Nanobody design against a Microbacteriaceae thioredoxin

The target is a thiol-disulfide isomerase/thioredoxin from Microbacteriaceae, or possibly one domain of it.

Target sequence: MTNETTSSGRTGATASGAIENDTTSAESQPTVLFFSSSFCDPCATARNTLDQVSKLVSHVRYAELDVARHSDEAERAGIVSTPTIVIVAANGDEIFRAQGAPTVNQMLVALAKAV

Starting nanobody: QVQLQESGGGLVQAGGSLRLSCAASGGVSSIQSMAWFRQAPGKAREFAAGIFVNLGITDYEDSVKGRFTISRDNAKNTMYLQMNSLKPEDTAVYYCAASTRKGLRLLNGEDSYDYWGKGTQVTVSS

Computed backbone of the complex, before any changes:
Amino acid sequence: MTNETTSSGRTGATASGAIENDTTSAESQPTVLFFSSSFCDPCATARNTLDQVSKLVSHVRYAELDVARHSDEAERAGIVSTPTIVIVAANGDEIFRAQGAPTVNQMLVALAKAV
Amino acid sequence: QVQLQESGGGLVQAGGSLRLSCAASGGVSSIQSMAWFRQAPGKAREFAAGIFVNLGITDYEDSVKGRFTISRDNAKNTMYLQMNSLKPEDTAVYYCAASTRKGLRLLNGEDSYDYWGKGTQVTVSS
Repeated sequence: MTNETTSSGRTGATASGAIENDTTSAESQPTVLFFSSSFCDPCATARNTLDQVSKLVSHVRYAELDVARHSDEAERAGIVSTPTIVIVAANGDEIFRAQGAPTVNQMLVALAKAV
Repeated sequence: QVQLQESGGGLVQAGGSLRLSCAASGGVSSIQSMAWFRQAPGKAREFAAGIFVNLGITDYEDSVKGRFTISRDNAKNTMYLQMNSLKPEDTAVYYCAASTRKGLRLLNGEDSYDYWGKGTQVTVSS
């Protein structure tokens, strides 16, 4: 299918070009997914780490997903243990994964790649 | 401050359907998650359904899974709970709740939410 109605096909038509930098704050942000479970002693440590990180990095979305309650999400992400932390960039690509409780510094370094 | 207003409650026969609405106002762009909780007479308030705003990830208590559907219209800042196949045990006051906190929050945790509506009564007759 030819695209003669877009920014191109403008011989004598409007020269629209720059209508491409739409960002919505929610859809253009990286997301930290924290996969947890009810019987998971190290999850408290990971949660505390991510709480601290969230106060330092505010343009990132954070969600805690209990693997029993979010089994479809956990399966799609290949979660095999808890805690597992996954960072998904704004474009949907996974850019970081850790099993266990990373440090605040490890999380900050990982998030710097996403923003 | 976020303000929440529930509507859509009422009396319905077992097997029937209702759709609850929760309109949010005041600081709505800061809302990170929303949920419905319910409290039956003489019981503790319990989670029914929740949603991470803009992620579209939802959670349901087992007793309502498959019968209730939570959704949100971000343009109207309104959350809905479609309740089908209603049973007498669904009789409760249903509360809308919202969180504006940026940190980690479980959808099903009552402590996850800072803002609460006044509730709307749902009564299911047998």

Numbering is sequential along each chain, not by an antibody scheme. The target site spans a strand (R61 to L65), neighboring strand residues T31 and F34, helical R47 and L50, and loop residues R69 and H70. The nanobody initially engages it mainly through CDR2 and CDR3. All structures and outcomes here are model predictions, untested by experiment. Each step mutates the parent, the best nanobody so far, and is compared with it.

Step 1. N108->Y in CDR3 is computed to be unfavorable. Like asparagine, tyrosine packs against target R69, so the larger ring finds no new partner. The pose shifts and binder Q32 gains a hydrogen bond to target R61, but the contacts leave the decline unexplained.

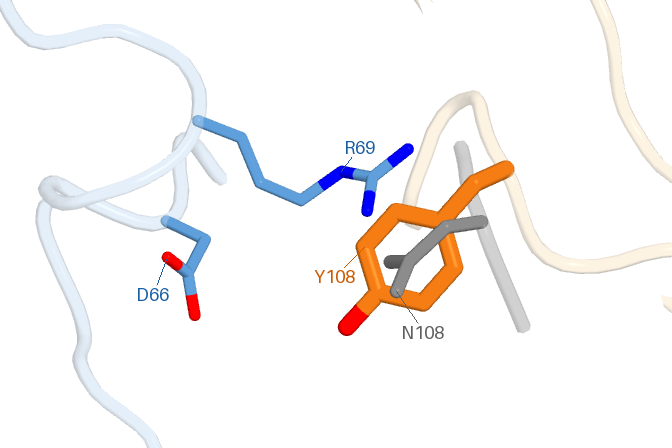
N108->Y near target D66 and R69, with the old side chain gray, the new one orange and target residues blue. Dashes in these pictures mark polar contacts in a single prediction; only those that persist from model to model count as bonds in the text.

Step 2. G103->D and L104->Y in CDR3 have a strongly negative predicted effect. The parent's glycine grazes target D51, S54 and Y62, while its leucine sits among target F34, R47, L50 and Y62 to E64. The variant has no reliable pose. Charge repulsion near target D51 or crowding by tyrosine could be responsible.

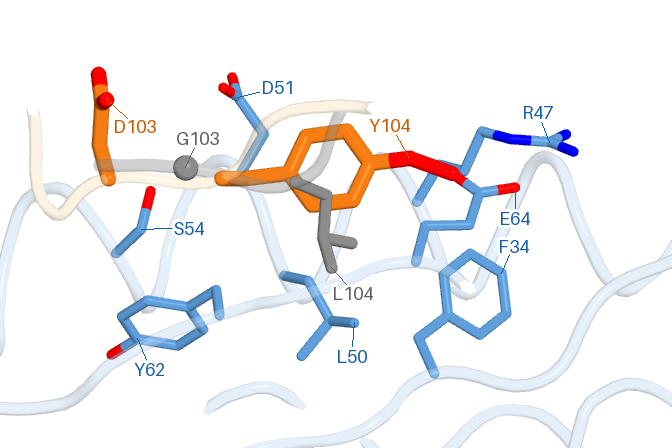
G103->D and L104->Y with target F34, R47, L50, D51 and Y62.

Step 3. Q32->N in CDR1 and L106->V in CDR3 are predicted to strengthen binding. In a shifted pose, asparagine brushes target R61, where glutamine had no stable contact, and valine retains leucine's packing against target E64. These small differences do not show which mutation helps. Both enter the parent.

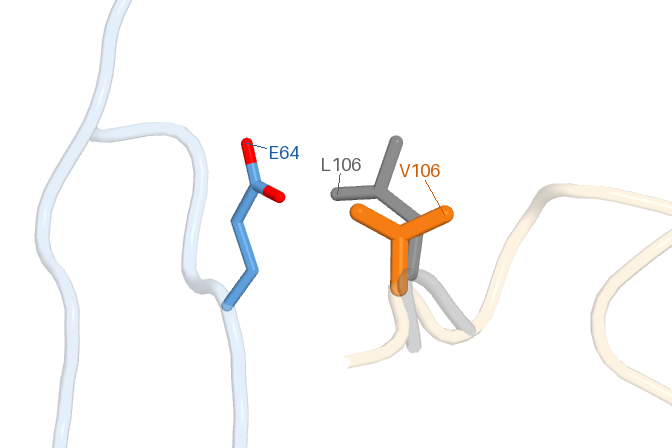
L106->V beside target E64, with the old binder overlaid on the new pose.

Step 4. R105->I in CDR3 is computed to be favorable. Arginine's initial salt bridge to target D51 is already absent from the parent, leaving a backbone-to-backbone hydrogen bond with target E64. Isoleucine keeps this and adds another with target Y62, while the binder's V53 backbone bonds to target R61. A beta-branched residue may suit this strand-like pairing. The mutation is carried forward.

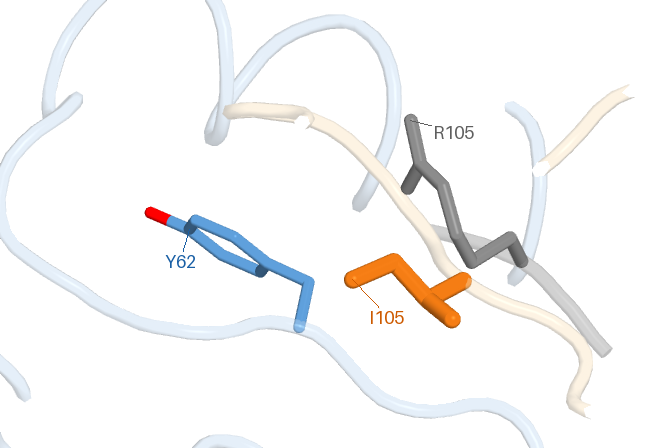
R105->I beside target Y62.

Step 5. With K102->Q and L104->F in CDR3, predicted binding is much weaker. Glutamine keeps only one of lysine's faint contacts, with target Y62. Phenylalanine reaches target V32 and A63 but leaves R47. Backbone hydrogen bonds from binder V53, T58 and I105 to target R61, H70 and Y62, respectively, disappear, suggesting that the ring may displace the loops.

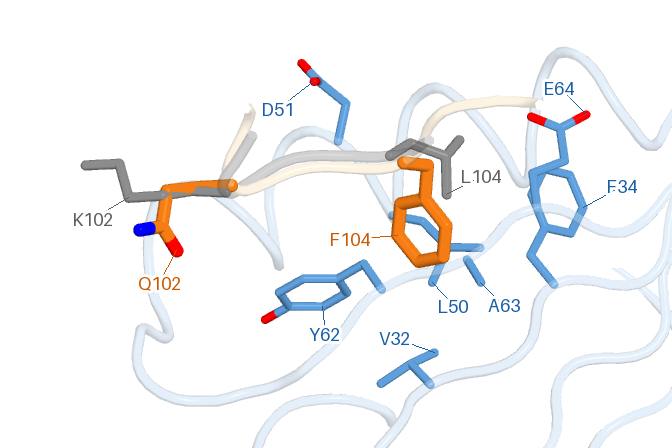
K102->Q and L104->F with target V32, F34, L50 and Y62.

Step 6. For K102->R with I105->L, the predicted effect is negative. Arginine turns a marginal contact into a hydrogen bond to the target S58 backbone, and leucine preserves both of isoleucine's backbone bonds. Binder V53 loses its bond to target R61 as the pose moves, but neither mutation can be singled out.

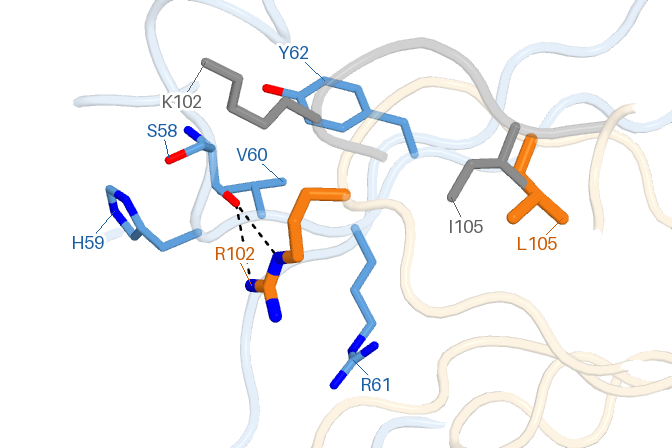
K102->R and I105->L along target S58 to Y62.

Step 7. D59->N in CDR2 is predicted to weaken binding sharply. Aspartate forms a salt bridge with target R69 and packs against H70; neutral asparagine instead lies against target K55. Binder V53 and T58 also lose their backbone bonds. Because the mutation is made alone and hardly alters size, it suggests that the negative charge anchors the pose.

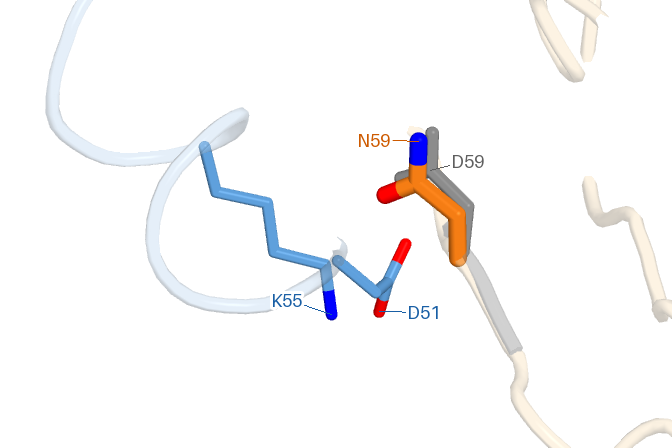
D59->N with target D51 and K55, the old binder overlaid on the new pose.

Step 8. I57->R in CDR2 and I105->Y in CDR3 are computed to be highly unfavorable. In the parent, I57 packs against target L65 and E73, and I105 pairs with the target strand. Both become bulkier and more polar, but the model cannot place the variant with confidence, so the cause is unresolved.

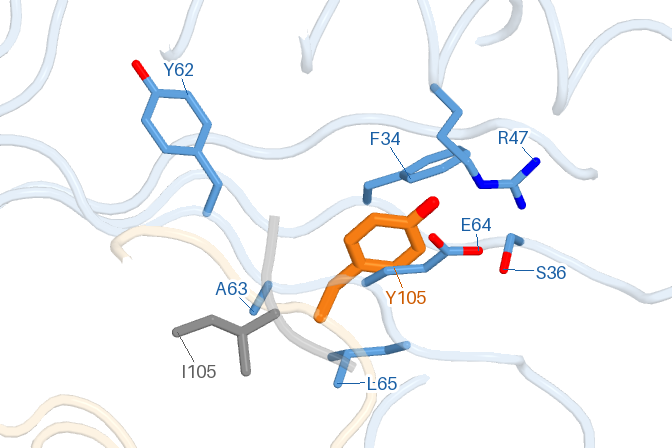
I105->Y near target Y62 to L65, with the variant overlaid on the parent's pose.

Step 9. Pairing I57->R with T58->P in CDR2 has a large negative predicted effect. Arginine still touches target E73, but leaves L65 and approaches the like-charged R76. Proline, which has no backbone NH, loses threonine's backbone bond to target H70. Either change could outweigh the new packing of binder F52 on target L65.

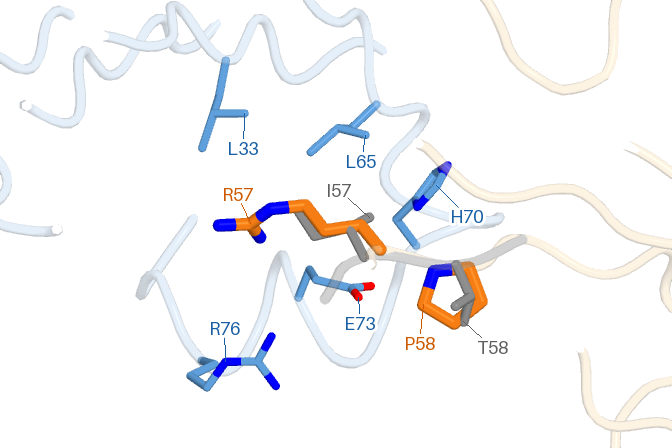
I57->R and T58->P with target L65, H70, E73 and R76.

Step 10. I57->N and D59->Y are predicted to weaken binding greatly. No dependable pose emerges. The pair removes both the hydrophobic side chain facing target L65 and the charge facing target R69; the latter loss fits step 7.

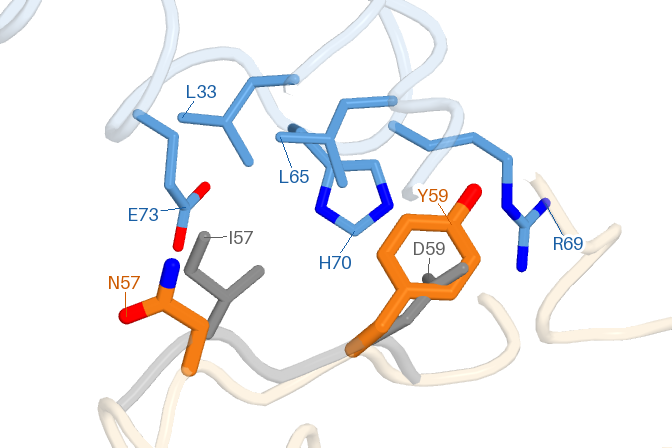
I57->N and D59->Y near target L65, R69 and H70, overlaid on the parent's pose.

Step 11. The CDR2 pair F52->V and D59->L is computed to be very unfavorable. Valine replaces the ring that rests on target A63, and leucine cannot form a salt bridge with target R69. The placement is again uncertain, and the lost charge may be explanation enough.

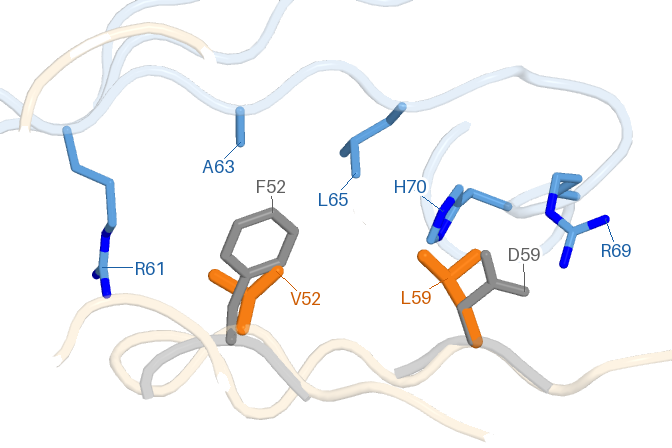
F52->V and D59->L near target A63, R69 and H70, overlaid on the parent's pose.

Step 12. For L55->V in CDR2 and L104->K in CDR3, the predicted effect is strongly negative. Valine keeps target T31 and trades R61 for L33. Lysine contacts target R47 and D51, abandoning F34, L50, Y62 and E64, and binder I105 loses its bond to target Y62. A charged tip probably suits this largely hydrophobic patch poorly.

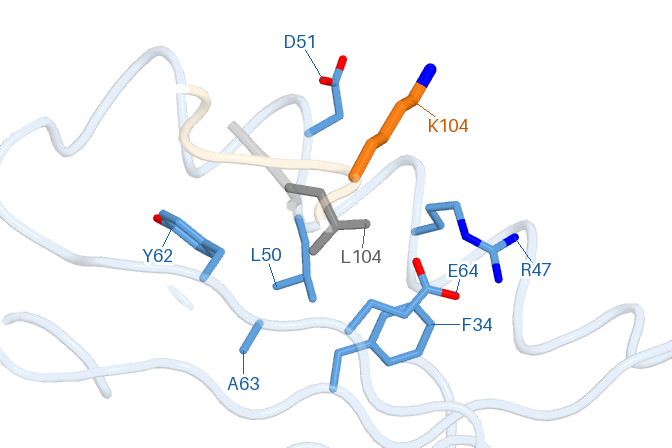
L104->K with target F34, R47, L50, D51 and Y62.

Step 13. F52->W and I57->T in CDR2 lower predicted binding substantially. Tryptophan extends from target A63 to L65, while threonine leaves L65, touches target H70 and hydrogen-bonds to E73. The shifted pose lacks the backbone bonds of binder V53 and T58, and the new contacts apparently do not compensate.

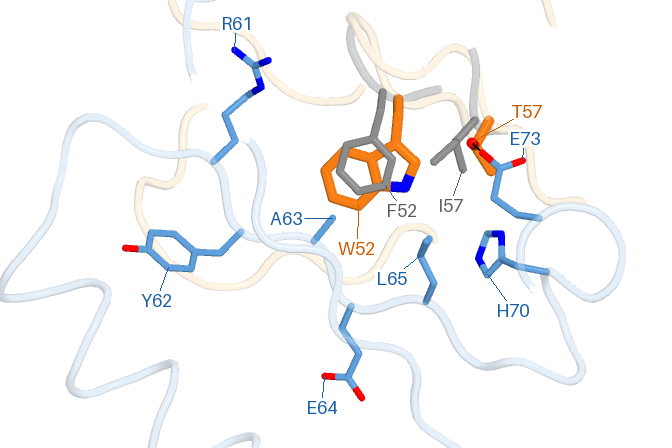
F52->W and I57->T with target A63, L65, H70 and E73.

Step 14. N54->G in CDR2 and S112->H in CDR3 have a positive predicted effect. Glycine gives up a hydrogen bond to target T24 and only skims R61; position 112 has no lasting target contact before or after. Binder N32 now hydrogen-bonds to target R61 and binder V53 packs against it. The V53 and T58 backbone bonds vanish, so they appear dispensable. Glycine may let the loop settle, though its contribution is not isolated. Both mutations join the parent.

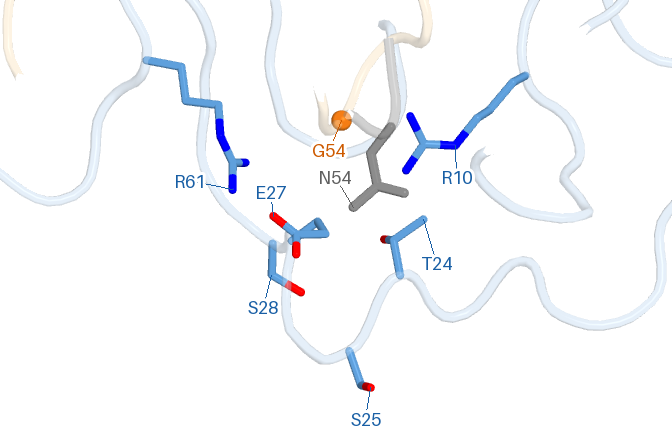
N54->G with target T24, E27 and R61.

Step 15. V106->P and N108->D in CDR3 are computed to be strongly unfavorable. Aspartate adds a salt bridge to the existing packing on target R69. Proline, however, retains little of valine's contact with target E64, and neighboring binder I105 loses both backbone bonds. Proline plausibly disrupts the strand pairing, at a cost the salt bridge cannot repay.

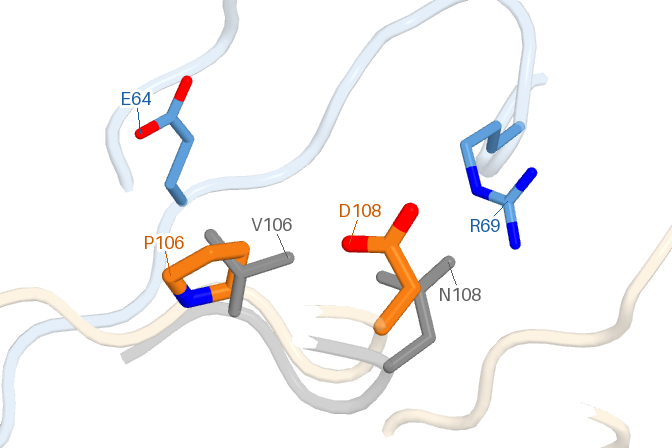
V106->P and N108->D with target E64 and R69.

Step 16. L104->R with I105->H is predicted to weaken binding. Histidine retains both backbone bonds. Arginine forms salt bridges with target D51 and E64, but loses leucine's packing on target L50, Y62 and A63 and lies near the positive R47. As in step 12, charge seems a poor substitute for hydrophobic fit.

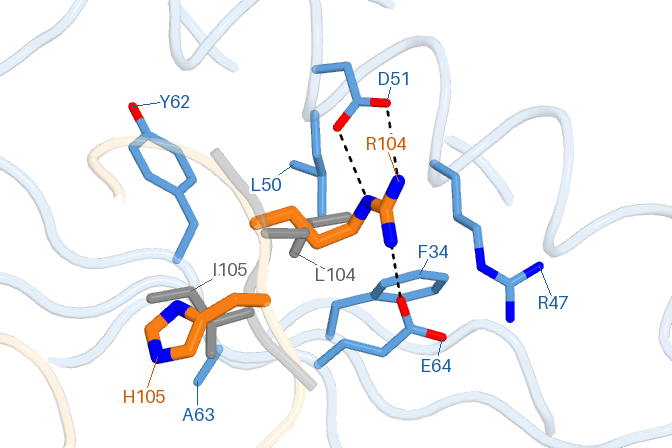
L104->R and I105->H with target F34, R47, D51 and E64.

Step 17. The predicted effect of I31->W in CDR1 and L55->R in CDR2 is negative. Position 31 goes from a faint contact with target R61 to a backbone hydrogen bond, and arginine keeps leucine's packing on target T31 and V88. Binder F52 gains contacts while binder V53 leaves target R61. A charge against nonpolar surface may be costly, but the contacts are inconclusive.

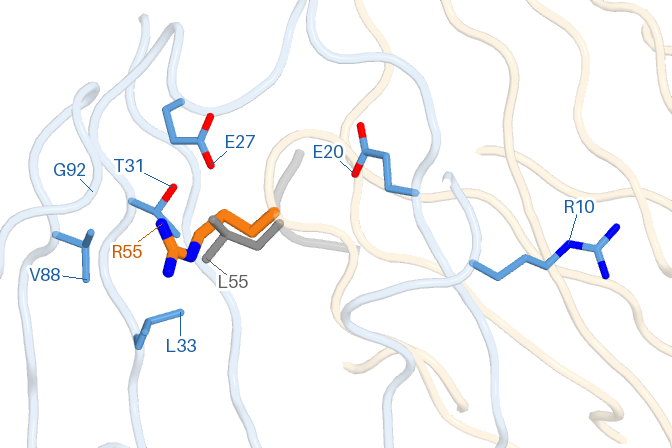
L55->R with target T31, L33 and V88.

Step 18. L55->I and D59->N are computed to be unfavorable. Isoleucine keeps target T31 but loses V88, and binder L104 leaves target A63. Unlike in step 7, asparagine stays against target H70 and hydrogen-bonds to R69, which may explain the milder decline, although the salt bridge is still lost.

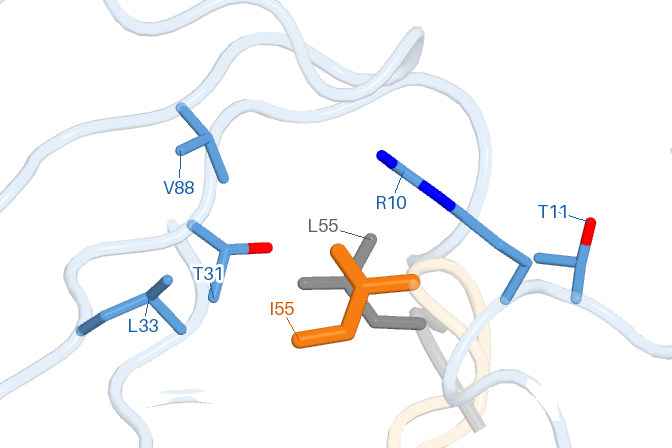
L55->I with target T31, L33 and V88.

The best design comes from step 14 and carries Q32->N, N54->G, R105->I, L106->V and S112->H. Its interface is modelled with confidence, and its predicted binding is far better than that of the starting nanobody.

Final nanobody: QVQLQESGGGLVQAGGSLRLSCAASGGVSSINSMAWFRQAPGKAREFAAGIFVGLGITDYEDSVKGRFTISRDNAKNTMYLQMNSLKPEDTAVYYCAASTRKGLIVLNGEDHYDYWGKGTQVTVSS

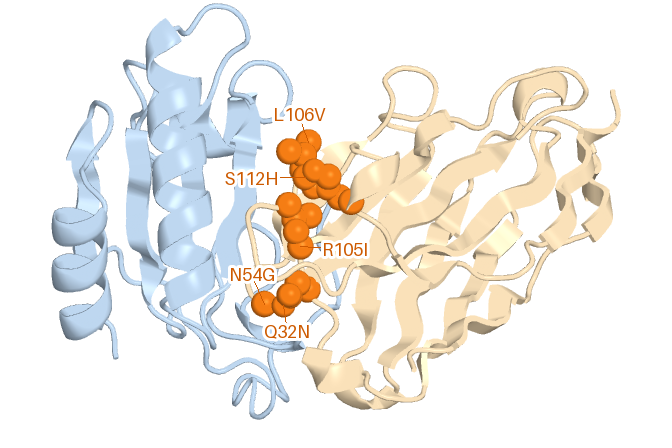
The final complex, with the target pale blue, the binder pale orange and side chains that differ from the start as orange spheres.

The predictions favor a binder that pairs with the target strand and is anchored on either side. In CDR3, they favor leucine at 104 against target F34, L50 and Y62, isoleucine at 105 with backbone bonds to target Y62 and E64, and valine at 106 against E64. In CDR2, they favor aspartate at 59 facing target R69, with hydrophobic F52, L55 and I57 covering target A63, L65, T31 and V88. Binder N32 and V53 hold target R61, beside a glycine at 54. The clearest single-mutation evidence supports D59, I105 and N108 over tyrosine; the other preferences rest on paired mutations. The predictions argue against neutralizing position 59, placing aromatic or charged residues at 104, making 57 polar, or introducing proline at 58 or 106, even when a variant gains hydrogen bonds or salt bridges.